# Reading an Interface One Replacement at a Time: A Minibinder for YigI

Target, the medium/long-chain acyl-CoA thioesterase YigI from Pseudomonadota: MSYEIPDAPPAGFKLVDFARGRPEPTFNTHVGNMYVRRGEKGTRDEFVLAIRVQQNMCNPAGGLHGGMMMTVADLVGTMGGGYLAGLRKFLPTVSMTCDFVAPARVGDWVEGRAELVRQTRTLLFTNIYLTVGEEKILRASSIAKIPSGDSFSFAKG

Starting minibinder, 87 residues: SIDVEKLLNEEIIDRIFSDPNLKRLAKKALKALKVAHKNRDKDNKADVKEAMKALEELMDEYDKSDVWSIDIDNLQFDMQDYLESLQ

YigI belongs to a class of enzymes that cut the thioester bond linking fatty acyl chains to coenzyme A. The structures and binding effects below are all computed; none has been measured.

The site on the target is mixed in character. A greasy patch is formed by Leu15, Val16, Val36 and Phe47 on strands and Met79 on a helix. Around it lie positive charges: Lys14 and Arg38 on strands, and Arg20, Arg22, Arg88 and Lys89 in loops. Another loop region supplies the negative Asp150 and the aromatic Phe152 and Phe154.

The starting binder meets this surface with its two ends. Near the front, helix 1, helix 2 and the loop after them face Asp150, Phe152, Phe154 and the Asp17 to Gly21 stretch. Near the back, a loop carrying Trp68 lies along the target's Leu15 strand, and helix 5 offers several aspartates to the target's arginines.

Each step makes one or two replacements in the current parent. When a changed design is predicted to bind better, it becomes the next parent; otherwise the parent stays as it is.

## Step 1: I12T

Q: Ile12 sits on the binder's helix 2, where its greasy side chain rests against the target's Phe152. What happens when it becomes the smaller, more polar threonine?

A: The replacement is predicted to bind better, so I12T is carried forward. Yet Thr12 has no steady contact with the target in the model, and the contact with Phe152 is gone. The contacts therefore don't explain the gain.

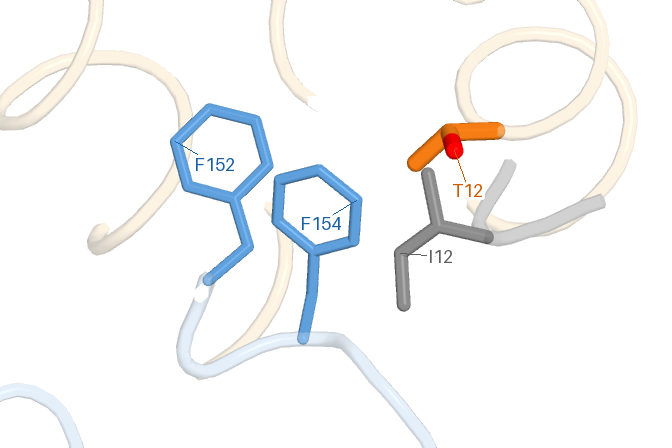
Close-up of I12T, with the old side chain in gray, the new one in orange, and the target's Phe152 and Phe154 in blue. In every panel, a dashed line is a polar contact in that particular model; some don't hold up in repeat predictions, and the text doesn't count them.

## Step 2: W68F

Q: Trp68 lies in the binder's loop before helix 5. Its side chain covers the target's Val16, Val36, Arg38, Phe47 and Met79, while its backbone hydrogen-bonds with the backbone of Leu15 and Asp17. Can phenylalanine, a smaller aromatic, take its place?

A: This one is expected to hurt, and the parent keeps Trp68. Phe68 holds the backbone hydrogen bonds and most of the side-chain contacts, but no longer reaches Phe47. The likely reason is size: phenylalanine has less surface with which to cover this patch.

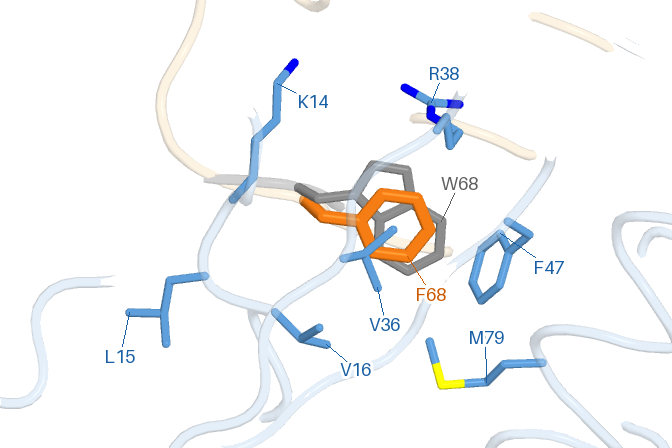
Close-up of W68F, with the target's Lys14, Leu15, Val16, Val36, Arg38, Phe47 and Met79 drawn.

## Step 3: N74W

Q: Asn74, on the binder's helix 5, rests against the target's Arg88. What does a large aromatic tryptophan do there?

A: The modelled interface improves, and N74W joins I12T in the parent. Trp74 now touches both Arg88 and Lys89. The binder also shifts on the target, and Asp78 loses its contact with Phe152. A plausible reason for the gain is that a broad aromatic ring suits a surface lined with positively charged side chains.

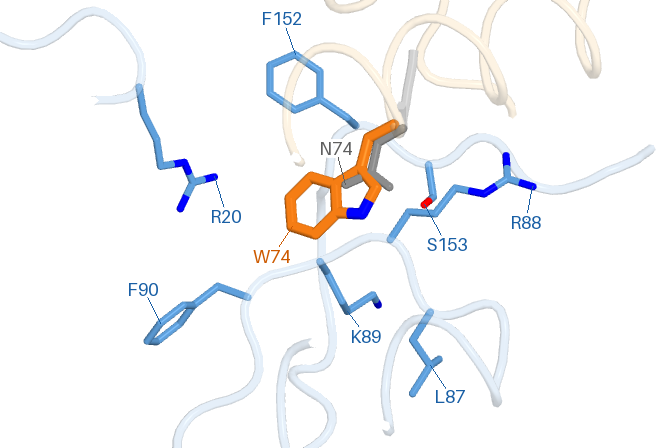
Close-up of N74W, with the target's Arg20, Leu87, Arg88, Lys89, Phe90, Phe152 and Ser153 drawn.

## Step 4: S1G

Q: Ser1 is the binder's first residue, in a loop, with no steady contact to the target. Does removing its side chain, by making it glycine, matter?

A: Hardly: the change is predicted to leave binding about where it was, and the parent stays the same. Gly1 merely grazes the target's Asp150 and Ser151. With no steady contact to lose, little effect is unsurprising.

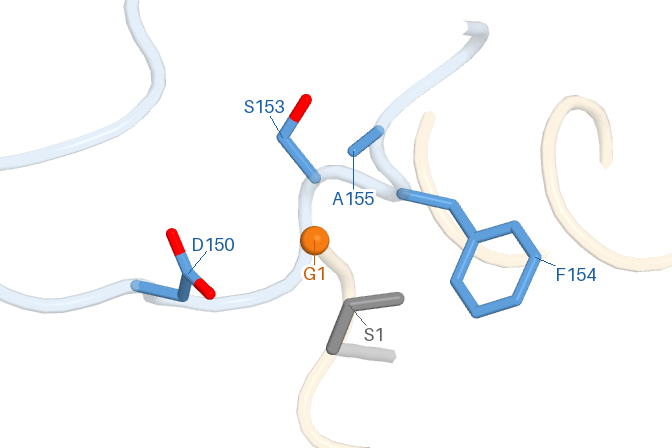
Close-up of S1G, with the old binder laid onto the new pose and the target's Asp150, Ser153, Phe154 and Ala155 drawn.

## Step 5: D66T

Q: Asp66 is in the binder's loop just before Trp68, and its backbone hydrogen-bonds with the backbone of the target's Leu15. What if the charged side chain gives way to threonine?

A: Predicted affinity is about level with the parent's, which is kept unchanged. Thr66 makes the same backbone hydrogen bond, and Thr12 elsewhere gains a contact with Phe154. Since the contact at position 66 belongs to the backbone, the side chain probably counts for little.

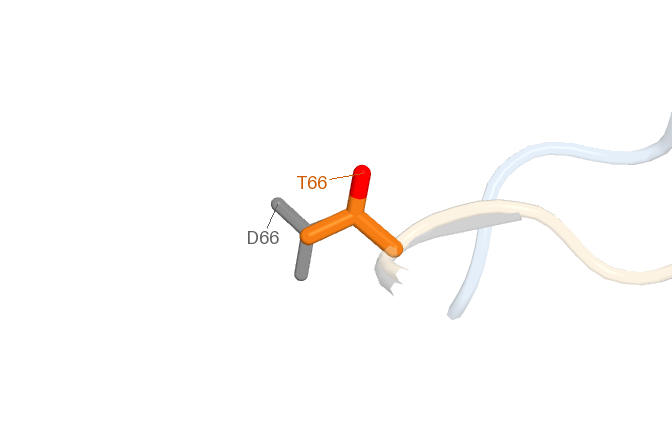
Close-up of D66T, where no target residue is close enough to be drawn.

## Step 6: I16L and V67T

Q: Two replacements come together. Ile16, on the binder's helix 2, has no steady contact with the target; Val67, in the loop beside Trp68, only brushes Lys14, Leu15 and Asp17. What do leucine at 16 and threonine at 67 bring?

A: Together they are expected to enhance affinity, and both enter the parent, alongside I12T and N74W. Leu16 now lies against the target's Arg20 and Thr67 against Leu15. The binder shifts again: Ser18 gains a hydrogen bond to Arg20, Ser69 touches that same arginine, and Thr12 meets Phe154, while Asp71 gives up its salt bridge with Arg20. The firmer contacts at both positions may contribute, but the two changes are not separated, so neither can claim the gain.

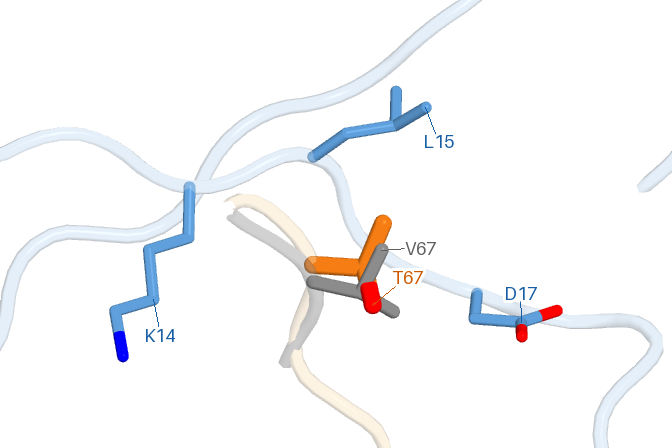
Close-up of V67T, with the target's Lys14, Leu15 and Asp17 drawn.

## Step 7: D73F and L75Y

Q: Both positions are on the binder's helix 5. Asp73 forms a salt bridge with the target's Arg38, and Leu75 rests against Phe154. How do phenylalanine at 73 and tyrosine at 75 fare?

A: The pair is predicted to bind much worse, and the parent is retained. Phe73 turns up against Tyr83, Tyr75 has no steady contact, and Trp68 loses touch with Val16 and Met79. The hydrogen bond from Ser18 to Arg20 goes too. Phenylalanine has no charge to offer Arg38, which probably matters, though the step cannot divide the loss between its two changes.

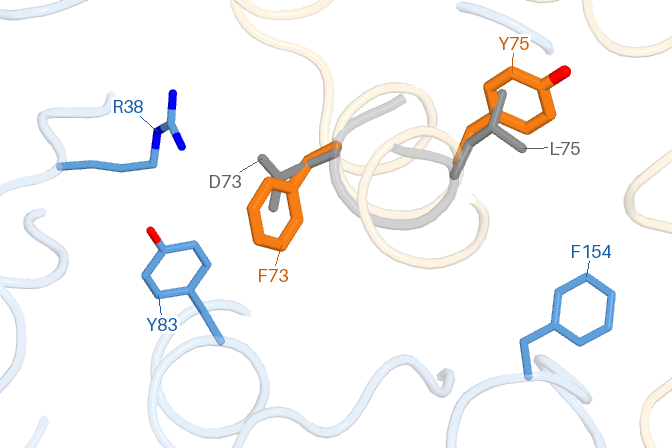
Close-up of D73F and L75Y, with the target's Arg38, Tyr83 and Phe154 drawn.

## Step 8: W68F and D73F

Q: In the current parent, Trp68 touches the target's Lys14 as well as Val16, Val36, Arg38, Phe47 and Met79, and Asp73 holds its salt bridge with Arg38. What if both binder residues become phenylalanine?

A: The modelled interface deteriorates badly, so neither change is kept. Phe68 retains its backbone hydrogen bonds and its contacts with Val36, Arg38 and Phe47, but loses Lys14, Val16 and Met79. Phe73 still lies against Arg38, now without a salt bridge. Leu16, Ser18 and Ser69 all lose Arg20. Less aromatic surface and a missing negative charge are both plausible causes, not separated here.

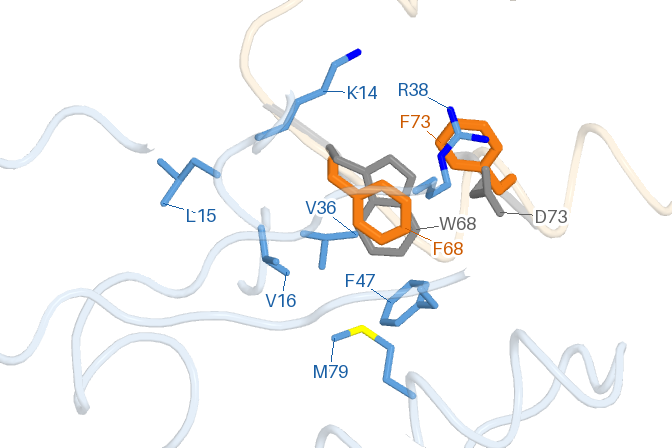
Close-up of W68F and D73F, with the target's Lys14, Leu15, Val16, Val36, Arg38, Phe47 and Met79 drawn.

## Step 9: W68F

Q: Now W68F is made alone in this parent, with Asp73 left in place. Trp68 has the same broad set of contacts as in the previous step. Does phenylalanine cope?

A: It is predicted to bind worse, and Trp68 stays. Phe68 keeps everything except Met79. Elsewhere, Leu16, Ser18 and Ser69 lose Arg20, while Asp71 regains a salt bridge with it and Leu7 reaches Phe154. The smaller ring again seems to cover the patch less fully. The predicted drop is milder than for the pair in step 8, which suggests that D73F adds harm of its own.

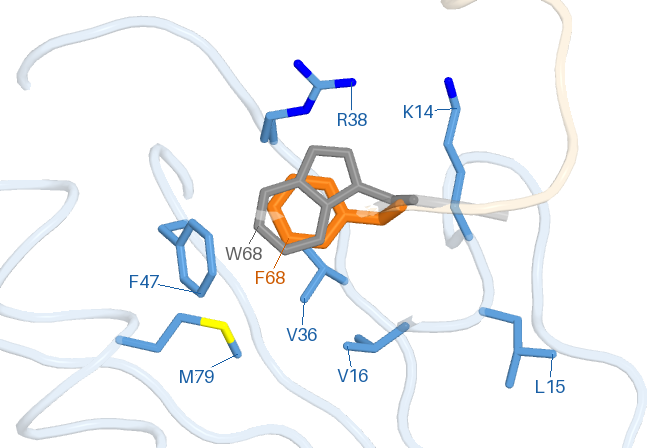
Close-up of W68F in the newer parent, with the target's Lys14, Leu15, Val16, Val36, Arg38, Phe47 and Met79 drawn.

## Step 10: L75D

Q: Leu75, on the binder's helix 5, rests against the target's Phe154. What if this greasy side chain becomes a negatively charged aspartate?

A: A large loss is predicted, and the parent keeps Leu75. The model does not settle on a reliable placement for this variant, so its new contacts cannot be read. A charged side chain is a likely mismatch for the aromatic Phe154.

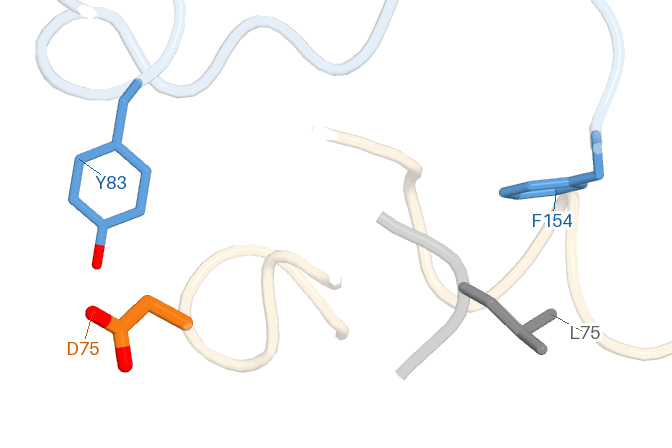
Close-up of L75D, with the variant laid onto the earlier design's pose and the target's Tyr83 and Phe154 drawn.

## Step 11: L16F and I72V

Q: Leu16 on helix 2 and Ile72 on helix 5 of the binder both lie against the target's Arg20. What follows from a bulkier phenylalanine at 16 and a slightly smaller valine at 72?

A: The two together are expected to reduce affinity, and the parent is unchanged. Phe16 makes a backbone hydrogen bond to Arg20 but loses the side-chain contact, while Val72 scarcely reaches that arginine. Leu7 gains Phe154. Weaker side-chain cover over Arg20 may be the reason, with the blame unassigned between the two.

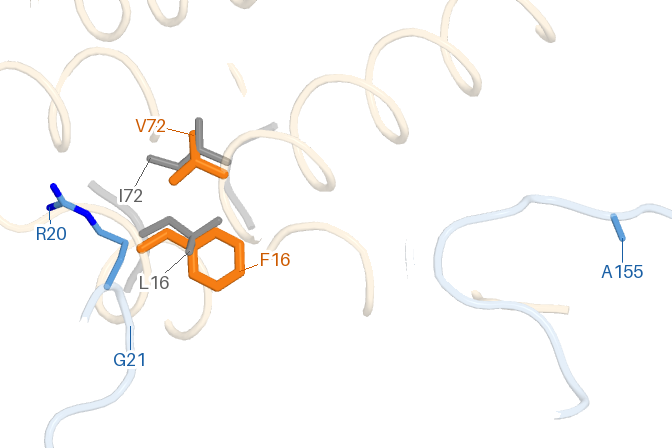
Close-up of L16F and I72V, with the target's Arg20, Gly21 and Ala155 drawn.

## Step 12: S65K

Q: Ser65, in the binder's loop before helix 5, makes a backbone hydrogen bond to the target's Lys14. What does a long, positively charged lysine change?

A: Next to nothing, by prediction: binding is about equal, and the parent remains. Lys65 keeps the backbone hydrogen bond, which probably explains why the side chain matters so little.

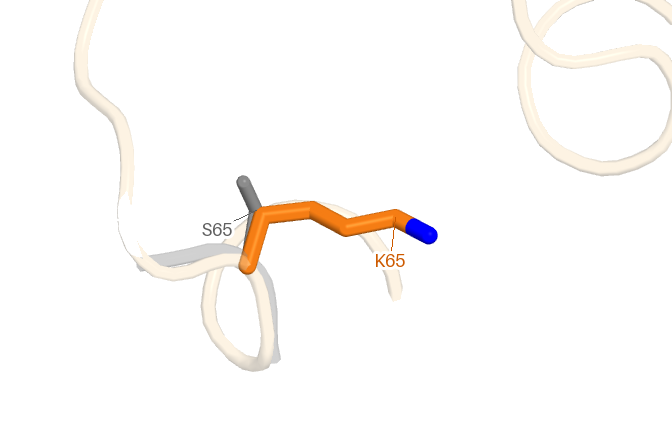
Close-up of S65K, where no target residue is close enough to be drawn.

## Step 13: I72E and W74Y

Q: On the binder's helix 5, Ile72 lies against the target's Arg20, and Trp74 touches Arg88, Lys89 and Phe154. Could glutamate at 72 and tyrosine at 74 do as well?

A: No, the combination is predicted to bind worse, and neither is adopted. Glu72 does form a salt bridge with Arg20, and Tyr62 gains a backbone hydrogen bond to Lys14. But Tyr74 reaches only Arg88 and Phe152, and Leu16 and Ser18 lose Arg20. The smaller ring at 74 may give up useful contact, though the step does not isolate it.

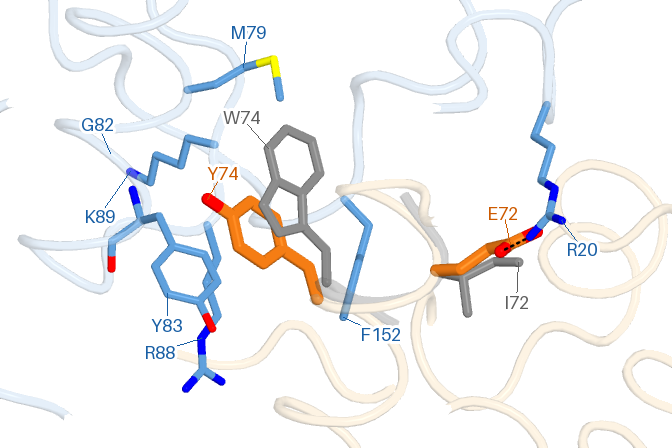
Close-up of W74Y and I72E, with the target's Arg20, Met79, Gly82, Tyr83, Arg88, Lys89 and Phe152 drawn.

## Step 14: F77M

Q: Phe77, further along the binder's helix 5, rests against the target's Arg88. Does it need to be aromatic?

A: Apparently not: methionine is predicted to bind about as well, and the parent keeps Phe77. Met77 still lies against Arg88 and adds a backbone hydrogen bond to it, while Asp71 touches Phe154. Methionine is also large and greasy, which may be enough here.

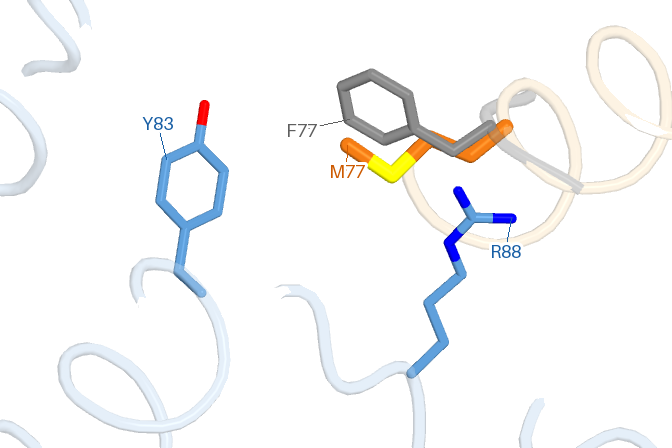
Close-up of F77M, with the target's Tyr83 and Arg88 drawn.

## Step 15: R15E

Q: The side chain of Arg15, on the binder's helix 2, hydrogen-bonds to the backbone of the target's Ala155. What if its charge is reversed with glutamate?

A: Affinity is expected to fall, and Arg15 stays. Glu15 loses the hydrogen bond and has only a faint contact with Arg20. Asp71 gains a salt bridge with that arginine, but Leu16, Ser18 and Ser69 let go of it. The lost hydrogen bond is a likely part of the cost.

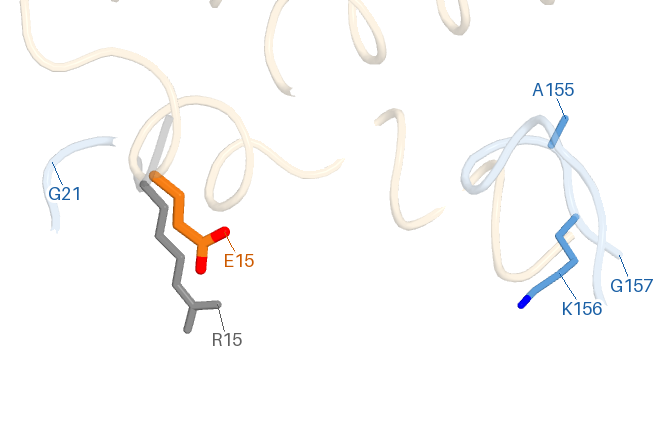
Close-up of R15E, with the target's Gly21, Ala155, Lys156 and Gly157 drawn.

## Step 16: K6M and S69P

Q: Lys6, on the binder's helix 1, forms a salt bridge with the target's Asp150, and Ser69, in the loop after Trp68, lies against Arg20. What happens with methionine at 6 and proline at 69?

A: The pair is predicted to bind far worse, and the parent stands. No trustworthy placement emerges, so the new contacts are unknown. Methionine cannot pair with Asp150's charge, a plausible cost, but the share due to each change is unknown.

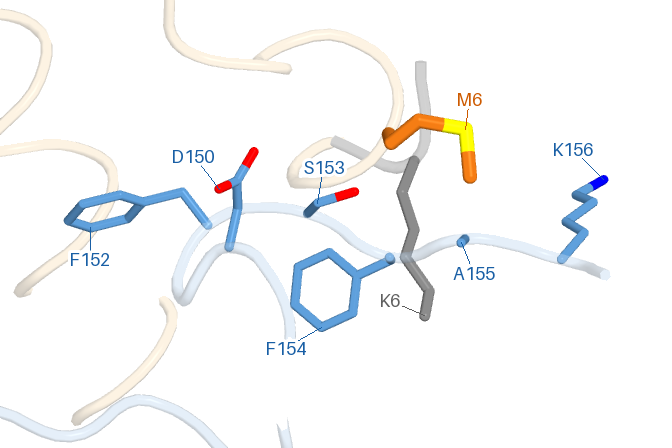
Close-up of K6M, with the target's Asp150, Phe152, Ser153, Phe154, Ala155 and Lys156 drawn.

## Step 17: S1G

Q: The first residue is tried again, now in the later parent. Ser1 still has no steady contact with the target. Does glycine behave differently this time?

A: It does not; predicted binding is again much the same, and the parent keeps Ser1. Gly1 has no steady contact either, which fits the small effect.

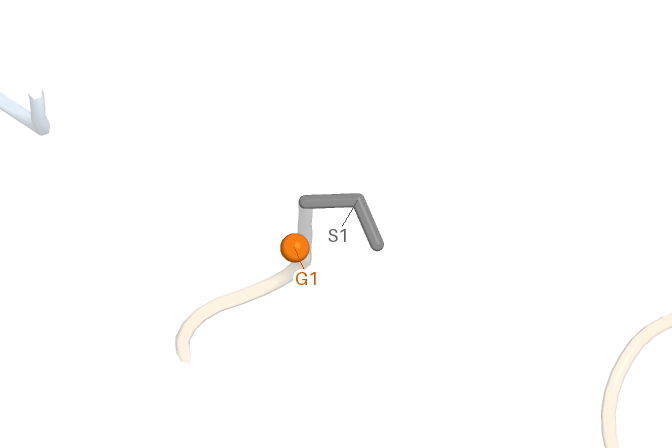
Close-up of S1G in the later parent, where no target residue is close enough to be drawn.

## The design that emerges

The overall best is the parent formed at step 6, which carries I12T, I16L, V67T and N74W. It is predicted to bind far better than the starting design.

Final design: SIDVEKLLNEETIDRLFSDPNLKRLAKKALKALKVAHKNRDKDNKADVKEAMKALEELMDEYDKSDTWSIDIDWLQFDMQDYLESLQ

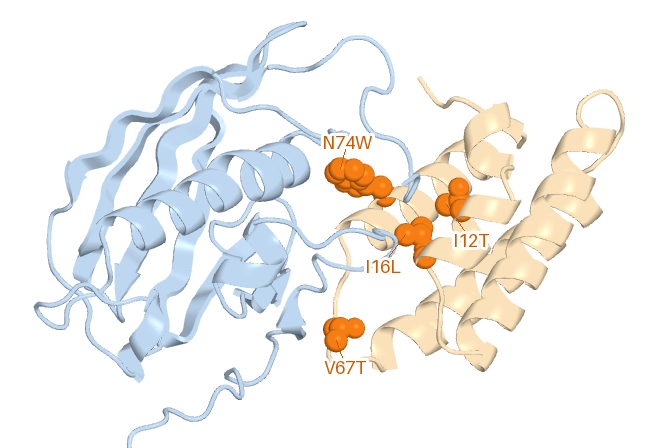
The whole final complex, with the target in pale blue, the binder in pale orange, and the side chains that differ from the start as orange spheres.

## What this target wants from a binder

The predictions favor a large aromatic at the center. Trp68 spans the greasy patch from Val16 to Met79, and phenylalanine is predicted to be worse there in both parents. At position 74, tryptophan beside Arg88 and Lys89 is favored over asparagine; tyrosine looks weaker, but was tried only alongside I72E.

Around that center, charge should answer charge. Asp73 faces Arg38, and both pairs that replace it with phenylalanine are predicted to do much worse. Asp78 and Asp81 pair with Arg88, and Asp71 with Arg22, though none of these three is tested. Lys6 suits Asp150, but its only replacement came with S69P, so its own weight is uncertain. Arg15 is favored over glutamate, probably for its hydrogen bond to Ala155.

Position 75 favors a greasy leucine against Phe154: aspartate is predicted to be much worse, and tyrosine also fares badly, though only together with D73F. Leucine at 16 and isoleucine at 72 appear to suit Arg20, on evidence from paired changes only. Thr67 comes with Leu16, so its own share is unknown, and the benefit of Thr12 remains unexplained.

Other places are more forgiving. Ser1 tolerates glycine, and Phe77 tolerates methionine. Positions 65 and 66 accept new side chains while their backbone hydrogen bonds stay in place.

What the predictions advise against is shrinking Trp68, placing a charge at 75, or reversing the charge at 15. They also caution against giving up Asp73. A new contact alone is no guarantee: Glu72 gains a salt bridge in a design still predicted to be worse.